Client: The target is Immunity protein 50, with this sequence: MDYLEMKGLIRSLDYIFDIHFHIDMPYQGLHDPETTPIVDLKGLFLEENRKYEAHIRFIGVGGFYINGFWHGNSPTLDLIDRGEEGWEQRYELDDVEGDIQLYCDKVEVISVKESEILIEKGIIDTKQ

The starting minibinder is: LSPAERIRIALIKGFGFDKPENADLLAQVKVEAEVKDGRITFYFDLPPGLDFDKVLDIVYSVLQ

Folding the sequences together gives this model.
């Protein structure tokens, strides 16, 4: 999935239900291990009155910040390509409300699938 | 102590979660590890609002 497709997908998310931070590295034999901070984000979007889950992975993460009110909110997220601006990290995940923020080197869409998740707080779609 | 438990302890001390008034925050700190194909991945459950650059610094310090 290219950048413009990922940007469109990320902007379409109207509810975030999961965010996980993890660090990956070589297990043994390094006195200065190369670490890879990773953030996995899962959110919901509507398309043709159907609800979908998207799982997005941010790789080589820095500047990660998450507010305590992120779940139950309807964030307004945008993926920004900073590569032409000469930034050390190519991508920024921006949130208009400032609840979720990160920079990263690479973005991957892991999966998109139809969802059965019910959203009780901050629900726009009450037909569930 | 496992590397995951060493990291958990270091995070608790580094953010001051071992103080009695922070018992709820202490309970939110979980660190697990998965070893696969010569790599280790640490998974974190942490309270919100933390400086994650500090989290990374603490992890790196433990693993030196």
């Amino acid at each position: 999935m290219d950048y413009l497709e990922m940007k469109g997908l990320i902007r379409s998310l109207d509810y975030i239900f999961d965010i996980h931070f993890h660090i990956d590295m070589p297990y043994q034999g390094l006195h200065d291990p190369e670490t890879t901070p990773i953030v996995d984000l899962k959110g919901l979007f509507l398309e043709e009155n159907r609800k979908y889950e998207a799982h997005i992975r941010f790789i080589g993460v820095g500047g990660f910040y998450i507010n305590g009110f992120w779940h139950g909110n309807s964030p307004t997220l945008d993926l920004i390509d900073r590569g032409e601006e000469g930034w050390e990290q190519r991508y920024e995940l921006d949130d208009v409300e400032g609840d979720i923020q990160l920079y990263c080197d690479k973005v991957e869409v892991i999966s998109v699938k139809e969802s059965e998740i019910l959203i009780e707080k901050g629900i726009i779609d009450t037909k569930q | 102590l496992s590397p995951a438990e060493r990291i958990r302890i270091a995070l608790i001390k580094g953010f001051g979660f071992d103080k009695p008034e922070n018992a709820d925050l202490l309970a939110q700190v979980k660190v697990e590890a998965e070893v696969k194909d010569g790599r280790i991945t640490f998974y974190f459950d942490l309270p919100p609002g933390l400086d994650f650059d500090k989290v990374l610094d603490i992890v790196y310090s433990v693993l030196q």

Consultant: All structures and binding effects discussed here are computed predictions, not measurements.

Client: For the first round, should I expect R39H to boost binding?

Consultant: No, expect essentially no change. On the binder's second strand, Arg39 forms a salt bridge with target Asp24 and rests against target Met25. Histidine instead hydrogen-bonds to Asp24 and the Met25 backbone, and also touches target Pro26. Elsewhere, binder Phe44 loses its backbone hydrogen bond to target Phe21, and binder Tyr60 switches from target Asp32 to Thr35. These changes may cancel out. The starting design stays.

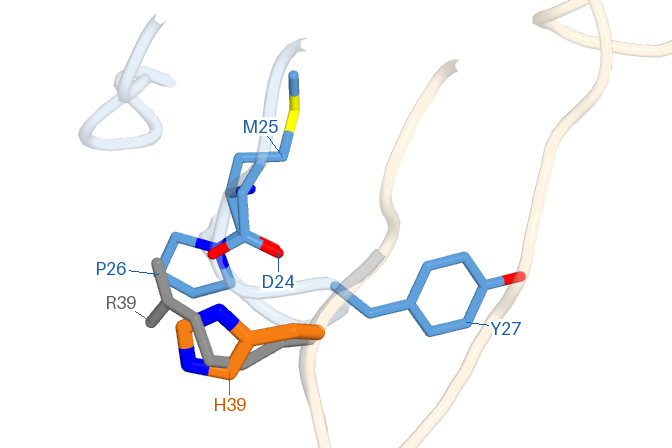
R39H, with the old side chain gray, the new one orange, and target Asp24, Met25, Pro26 and Tyr27 blue. The close-ups each come from a single predicted structure, whose polar contacts are dashed; the text goes by what most predictions agree on, which may be fewer bonds.

Client: Rate R39K with D45Y as a modification to binding.

Consultant: Harmful, the prediction says. Lysine keeps the positive charge that pairs with target Asp24, while tyrosine adds bulk farther along the strand, where binder Asp45 only grazes target His20. The variant has no reliable placement on the target, so contacts cannot explain the decline. Neither edit is kept.

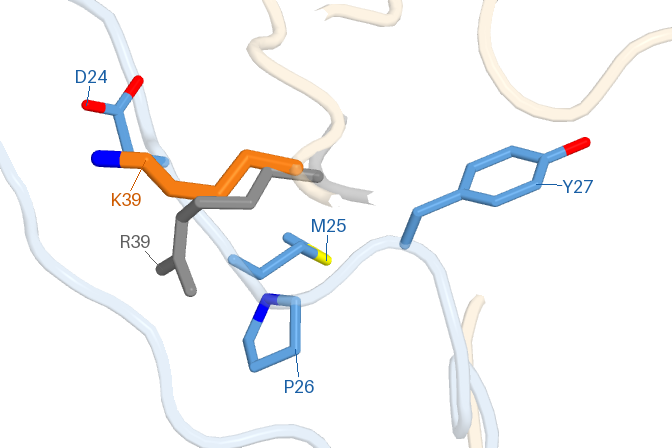
R39K beside target Asp24, Met25, Pro26 and Tyr27.

Client: Estimate whether F52I improves, impairs or maintains binding.

Consultant: It likely impairs binding in the model, and is dropped. Phe52, on the binder's third helix, lies against target Phe21 and Phe64. With isoleucine, the binding arrangement becomes uncertain. I infer that a smaller, branched side chain cannot replace a flat ring against these aromatic partners.

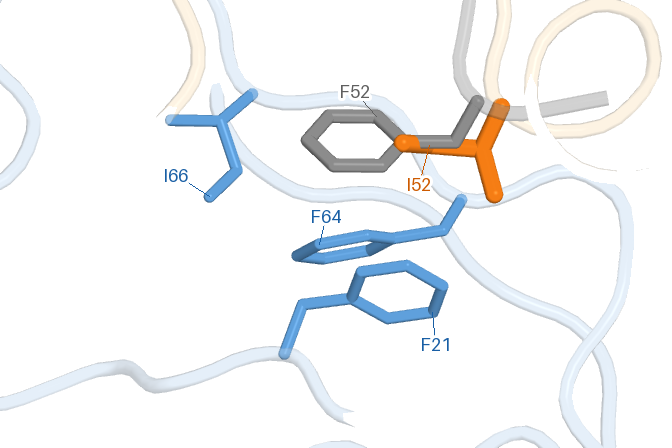
F52I with target Phe21, Phe64 and Ile66.

Client: Should I expect L11I with V55I to boost binding?

Consultant: No, expect about the same. Position 11, in the binder's first helix, has no consistent target contact with either side chain. Position 55, in its third helix, just brushes target Phe21 before and after. Binder Phe44 loses contact with target His22, apparently at little cost. These conservative edits are not carried forward.

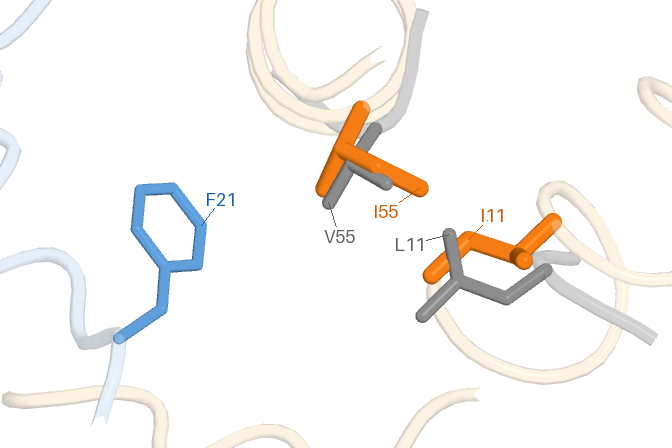
V55I and L11I, with target Phe21.

Client: How do you rate F44K?

Consultant: Very harmful to predicted binding. Binder Phe44 pairs its backbone with target Phe21 and nestles against target Phe21, His22 and Ile23. The lysine variant yields no dependable complex, plausibly because burying a charge in this largely hydrophobic patch is costly. Phenylalanine stays.

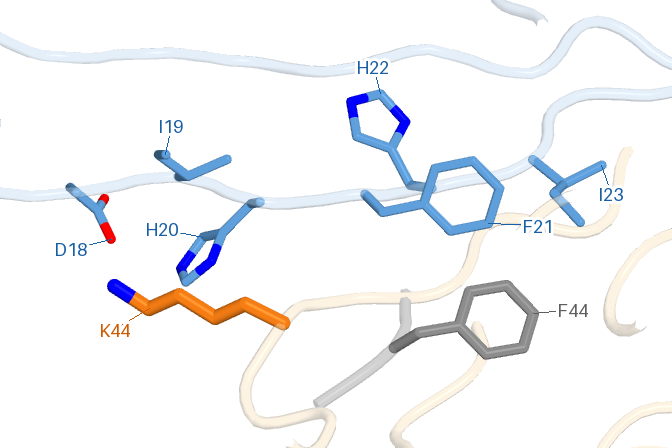
F44K laid onto the earlier design's pose, with target residues Asp18 through Ile23.

Client: Does F52Y improve, impair or maintain binding?

Consultant: It is predicted to improve it. Binder Tyr52 keeps the contacts with target Phe21 and Phe64 and gains a backbone-to-backbone hydrogen bond with Phe64. That bond does not involve the new hydroxyl, so tyrosine may help by subtly repositioning the helix. Binder Phe44 loses its contact with target His22, and binder Tyr60 its bond to target Asp32. This becomes the best design so far.

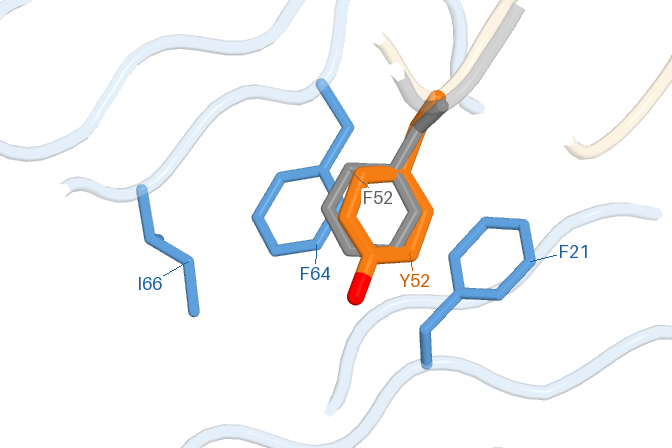
F52Y with target Phe21, Phe64 and Ile66.

Client: Should I expect a boost from adding T41S and F44W?

Consultant: No, expect a steep decline. Binder Thr41 touches target His22 and hydrogen-bonds to target Asp24, while binder Phe44 sits against target Phe21 and Ile23. The variant cannot be placed with confidence. Tryptophan may be too large, or threonine's methyl group may be missed; this round cannot separate the two. Both edits are dropped.

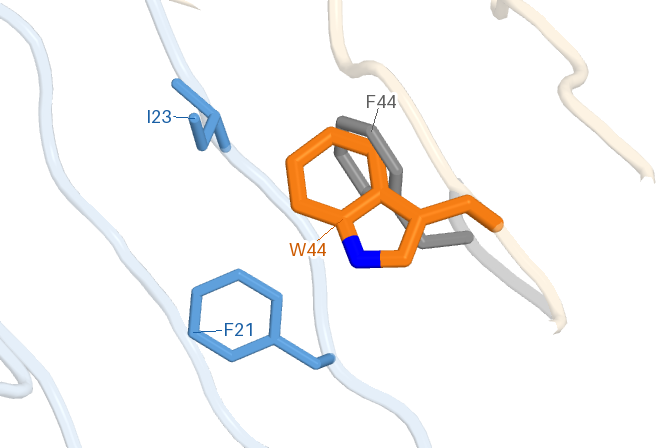
F44W beside target Phe21 and Ile23.

Client: Rate Y52I together with D53H.

Consultant: Very harmful, by the prediction, so neither is kept. Binder Tyr52 gives up its ring beside target Phe21 and Phe64, and binder Asp53 the carboxylate that bonds to the backbone of target Gly63. No trustworthy arrangement emerges. This fits the earlier decline with isoleucine at 52, though histidine may contribute too.

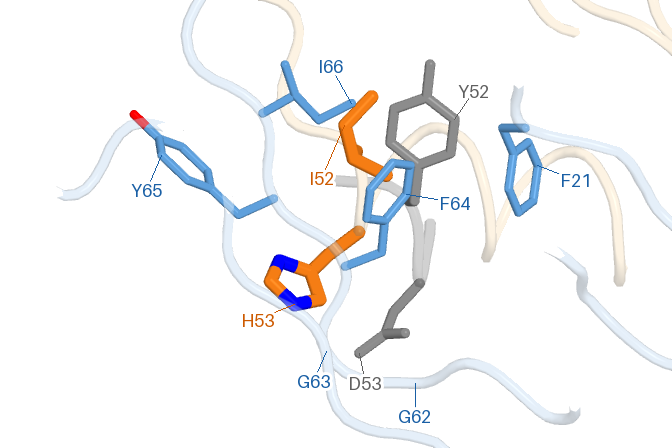
Y52I and D53H with target Phe21 and Gly62 through Ile66.

Client: Estimate what V55S does to binding.

Consultant: It likely impairs predicted binding severely, and is dropped. Binder Val55 hardly reaches target Phe21, so direct contact does not explain why the serine variant lacks a reliable placement. Since isoleucine is tolerated here, a hydrophobic side chain may be needed to hold the helix against the binder's own core.

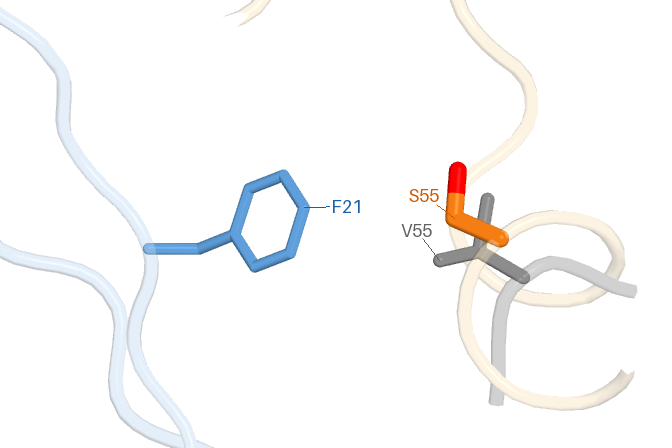
V55S with target Phe21.

Client: Should I expect R39L to boost binding?

Consultant: No, expect no real change. Leucine forfeits the salt bridge to target Asp24 and only skims target Met25, Pro26 and Tyr27. Together with the histidine result, this suggests the salt bridge is dispensable. The best design so far still carries only F52Y.

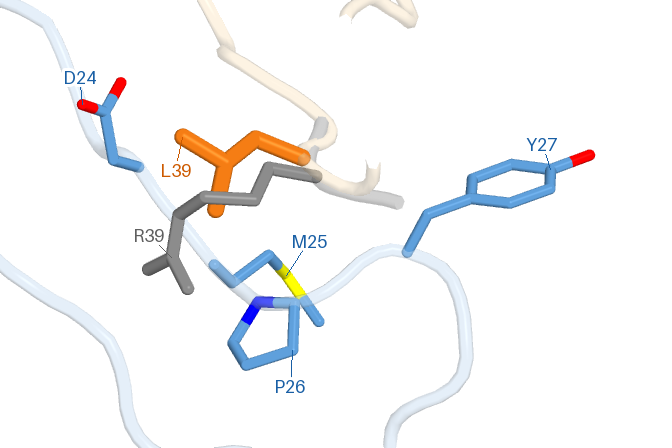
R39L beside target Asp24, Met25, Pro26 and Tyr27.

Client: Rate the combination of P20E, V35P, Y52F and V55I.

Consultant: Most likely very harmful to modelled binding, and no convincing complex appears. Binder Pro20 is in a loop without lasting target contact, whereas binder Val35, on the first strand, leans on target Tyr27. Proline there could disrupt the strand because it lacks a backbone amide hydrogen. Y52F also undoes an earlier gain, while V55I has looked tolerable. No single edit can be blamed, and none is kept.

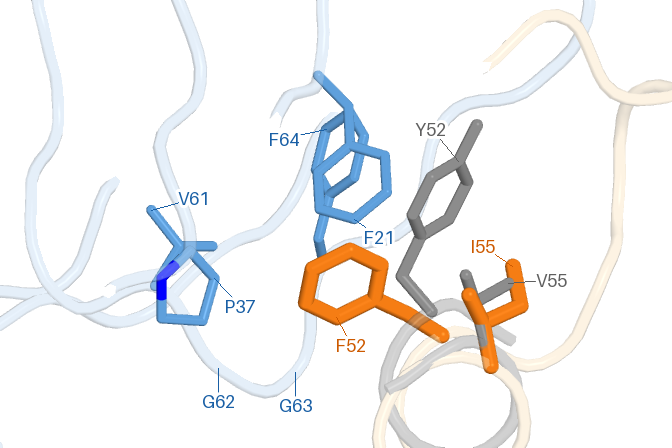
Y52F and V55I with target Phe21, Pro37 and Val61 through Phe64.

Client: Would D53L with Q64T improve, impair or maintain binding?

Consultant: The pair is predicted to impair it greatly. Binder Leu53 touches target Gly63 but cannot make aspartate's hydrogen bond to that backbone. At the binder's tail, Thr64 contacts target Pro33, whereas Gln64 only grazes target His31. Losing the hydrogen bond is a plausible cause, though not an isolated one. Both edits are dropped.

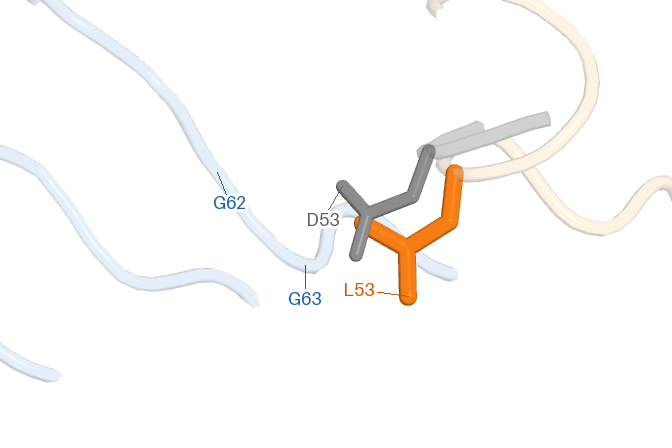
D53L beside target Gly62 and Gly63.

Client: Should I expect F44Q with P48L to boost binding?

Consultant: No, expect a large decline. Glutamine puts a polar group where binder Phe44 meets target Phe21 and Ile23. Leucine replaces the binder's rigid loop proline, which rests on target Asn67 and Gly68. Either could hurt, and the modelled arrangement is too uncertain to show new contacts. Neither is kept.

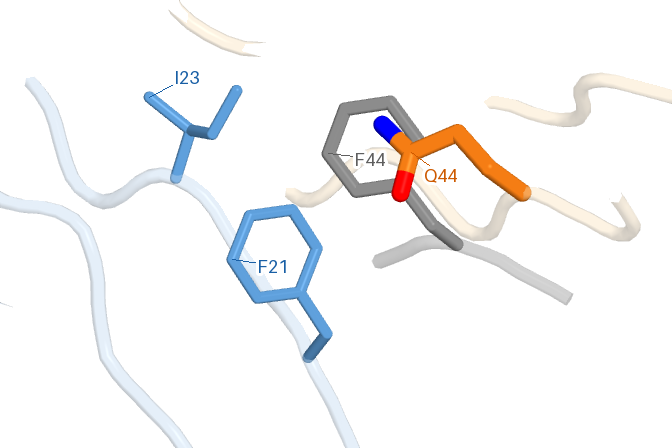
F44Q beside target Phe21 and Ile23.

Client: Rate R39H combined with V59F.

Consultant: Beneficial, according to the prediction. Binder His39 again trades the salt bridge for hydrogen bonds to target Asp24 and the Met25 backbone. On the binder's third helix, Phe59 keeps valine's contact with target Ile23, while binder Phe42 loses touch with target Met25. Since R39H alone is neutral in the starting design, the larger hydrophobic ring may be what helps, but V59F is not tried alone. Both edits join F52Y in the best design so far.

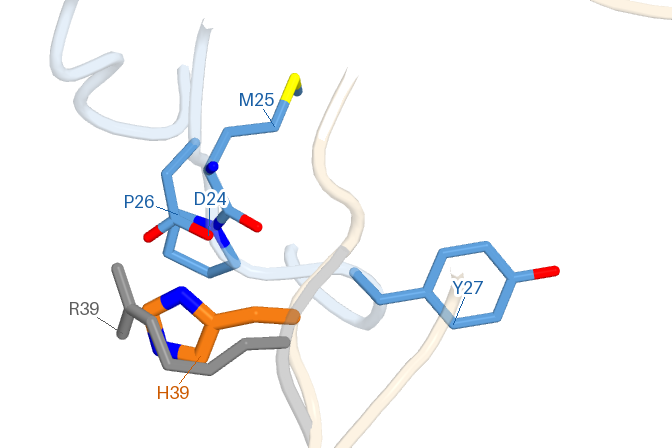
R39H with target Asp24, Met25, Pro26 and Tyr27.

Client: Estimate whether L50I improves, impairs or maintains binding.

Consultant: It likely maintains predicted binding. Leu50, in a binder loop, lightly brushes target Phe64 and Tyr65. Isoleucine does likewise and just reaches target Ile66. Such marginal contacts seem indifferent to side-chain branching, and the edit is not adopted in this round.

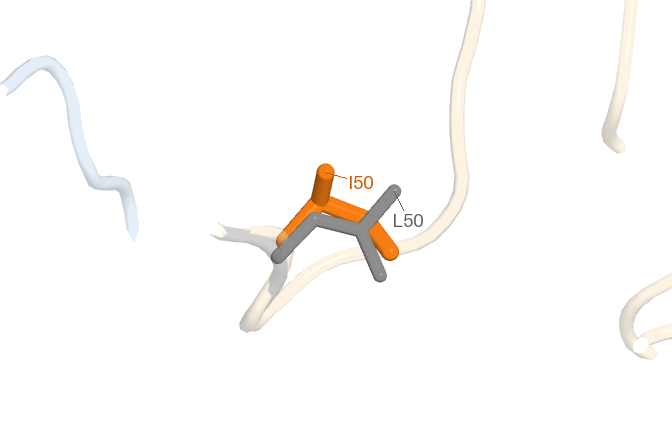
L50I, with no target residue close enough to be drawn.

Client: Should I expect a boost from I40L with F44M?

Consultant: No, expect a decline. Binder Leu40 still contacts target Met25 and Tyr27, binder Met44 still contacts target Phe21 and Ile23, and both keep their backbone bonds. Binder Phe42 and Phe59 even gain contact with target Met25, so the contacts do not explain the loss. Perhaps the new residues favor a strand less. Both edits are dropped.

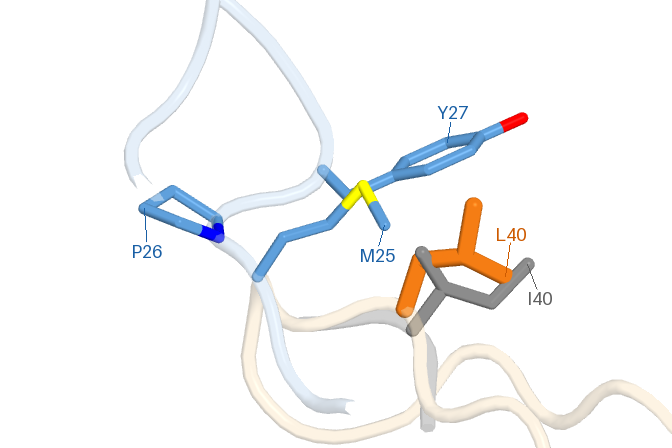
I40L beside target Met25, Pro26 and Tyr27.

Client: How do you rate F42L?

Consultant: Most likely harmful to computed binding. Binder Leu42 retains the backbone bond to target Ile23 and adds contact with target Met25, while binder Phe59 reaches target Met25 and Thr35. These gains do not account for a decline; the ring at 42 may support the binder's own fold. Phenylalanine stays.

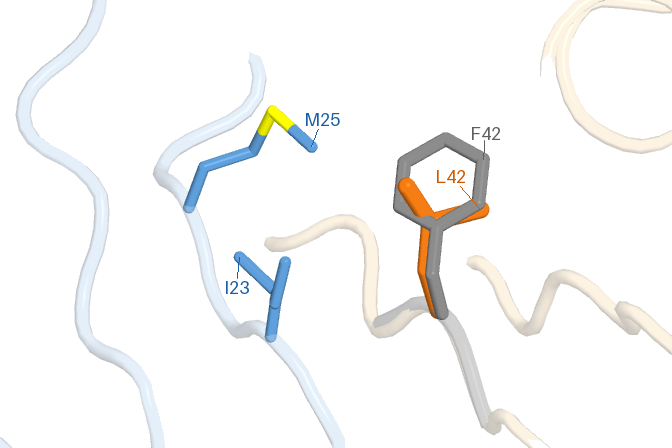
F42L beside target Ile23 and Met25.

Client: Estimate the effect of Y43S, F44I, D45R and L50I together.

Consultant: They are predicted to improve binding. Binder Ser43 hydrogen-bonds to target His22, which tyrosine simply rests against. Binder Ile44 keeps the backbone bond and contact with target Phe21 but loses target Ile23. Where Asp45 has no stable contact, binder Arg45 forms a salt bridge with target Asp18 and both touches and hydrogen-bonds to target His20. Binder Ile50 stays peripheral, and binder Phe59 gains target Met25. The added polar pairing may explain the gain, but no edit earns individual credit. All four are kept.

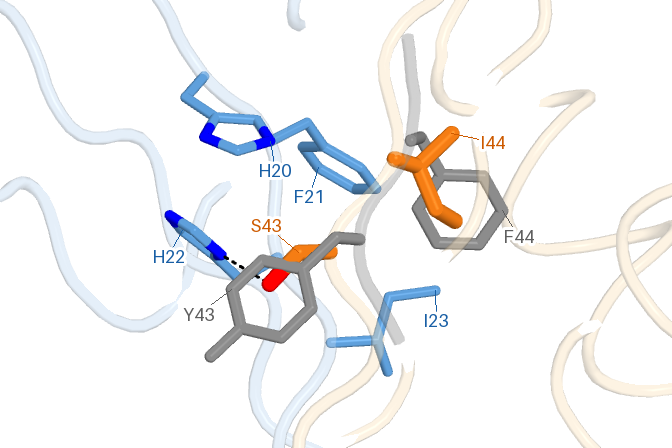
F44I and Y43S with target His20, Phe21, His22 and Ile23.

Client: Which design is best overall?

Consultant: The one carrying R39H, Y43S, F44I, D45R, L50I, F52Y and V59F. It is predicted to bind far better than the start, with a confidently modelled interface. Its sequence is: LSPAERIRIALIKGFGFDKPENADLLAQVKVEAEVKDGHITFSIRLPPGIDYDKVLDIFYSVLQ

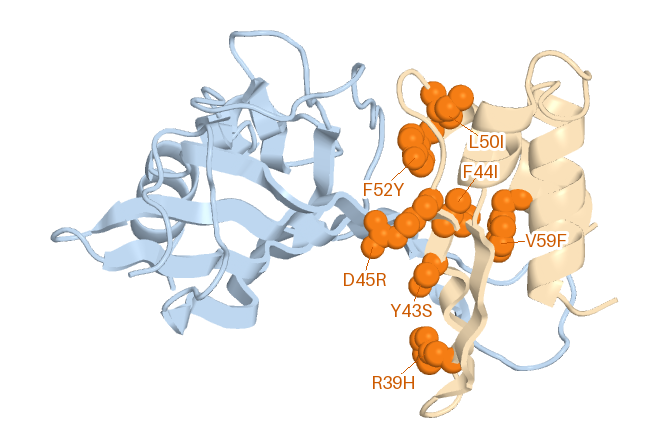
The whole final complex, with the target pale blue, the binder pale orange, and side chains that differ from the start as orange spheres.

Client: What does this target want from a binder?

Consultant: The predictions favor a strand that pairs with the target's own, with binder positions 40, 42 and 44 making backbone bonds to target Met25, Ile23 and Phe21. They favor isoleucine at 40, phenylalanine at 42, and a hydrophobic residue at 44, either phenylalanine or, alongside its edited neighbors, isoleucine. Between and beside these, the binder's polar Thr41, Ser43 and Arg45 meet target Asp24, His22 and Asp18. Binder position 39 needs no positive charge.

On the binder's third helix, they favor an aromatic residue at 52, preferably tyrosine, against target Phe21 and Phe64, and aspartate at 53 for the backbone of target Gly63. Hydrophobic binder Leu56, Phe59 and Leu63 cover target Phe21, Ile23 and Met25.

The clearest things to avoid in the binder are lysine at 44, serine at 55, and loss of the ring at 42 or 52. Proline at 35, tryptophan, glutamine or methionine at 44, and replacements for Asp53 also look unfavorable, though those predictions come only from combined edits.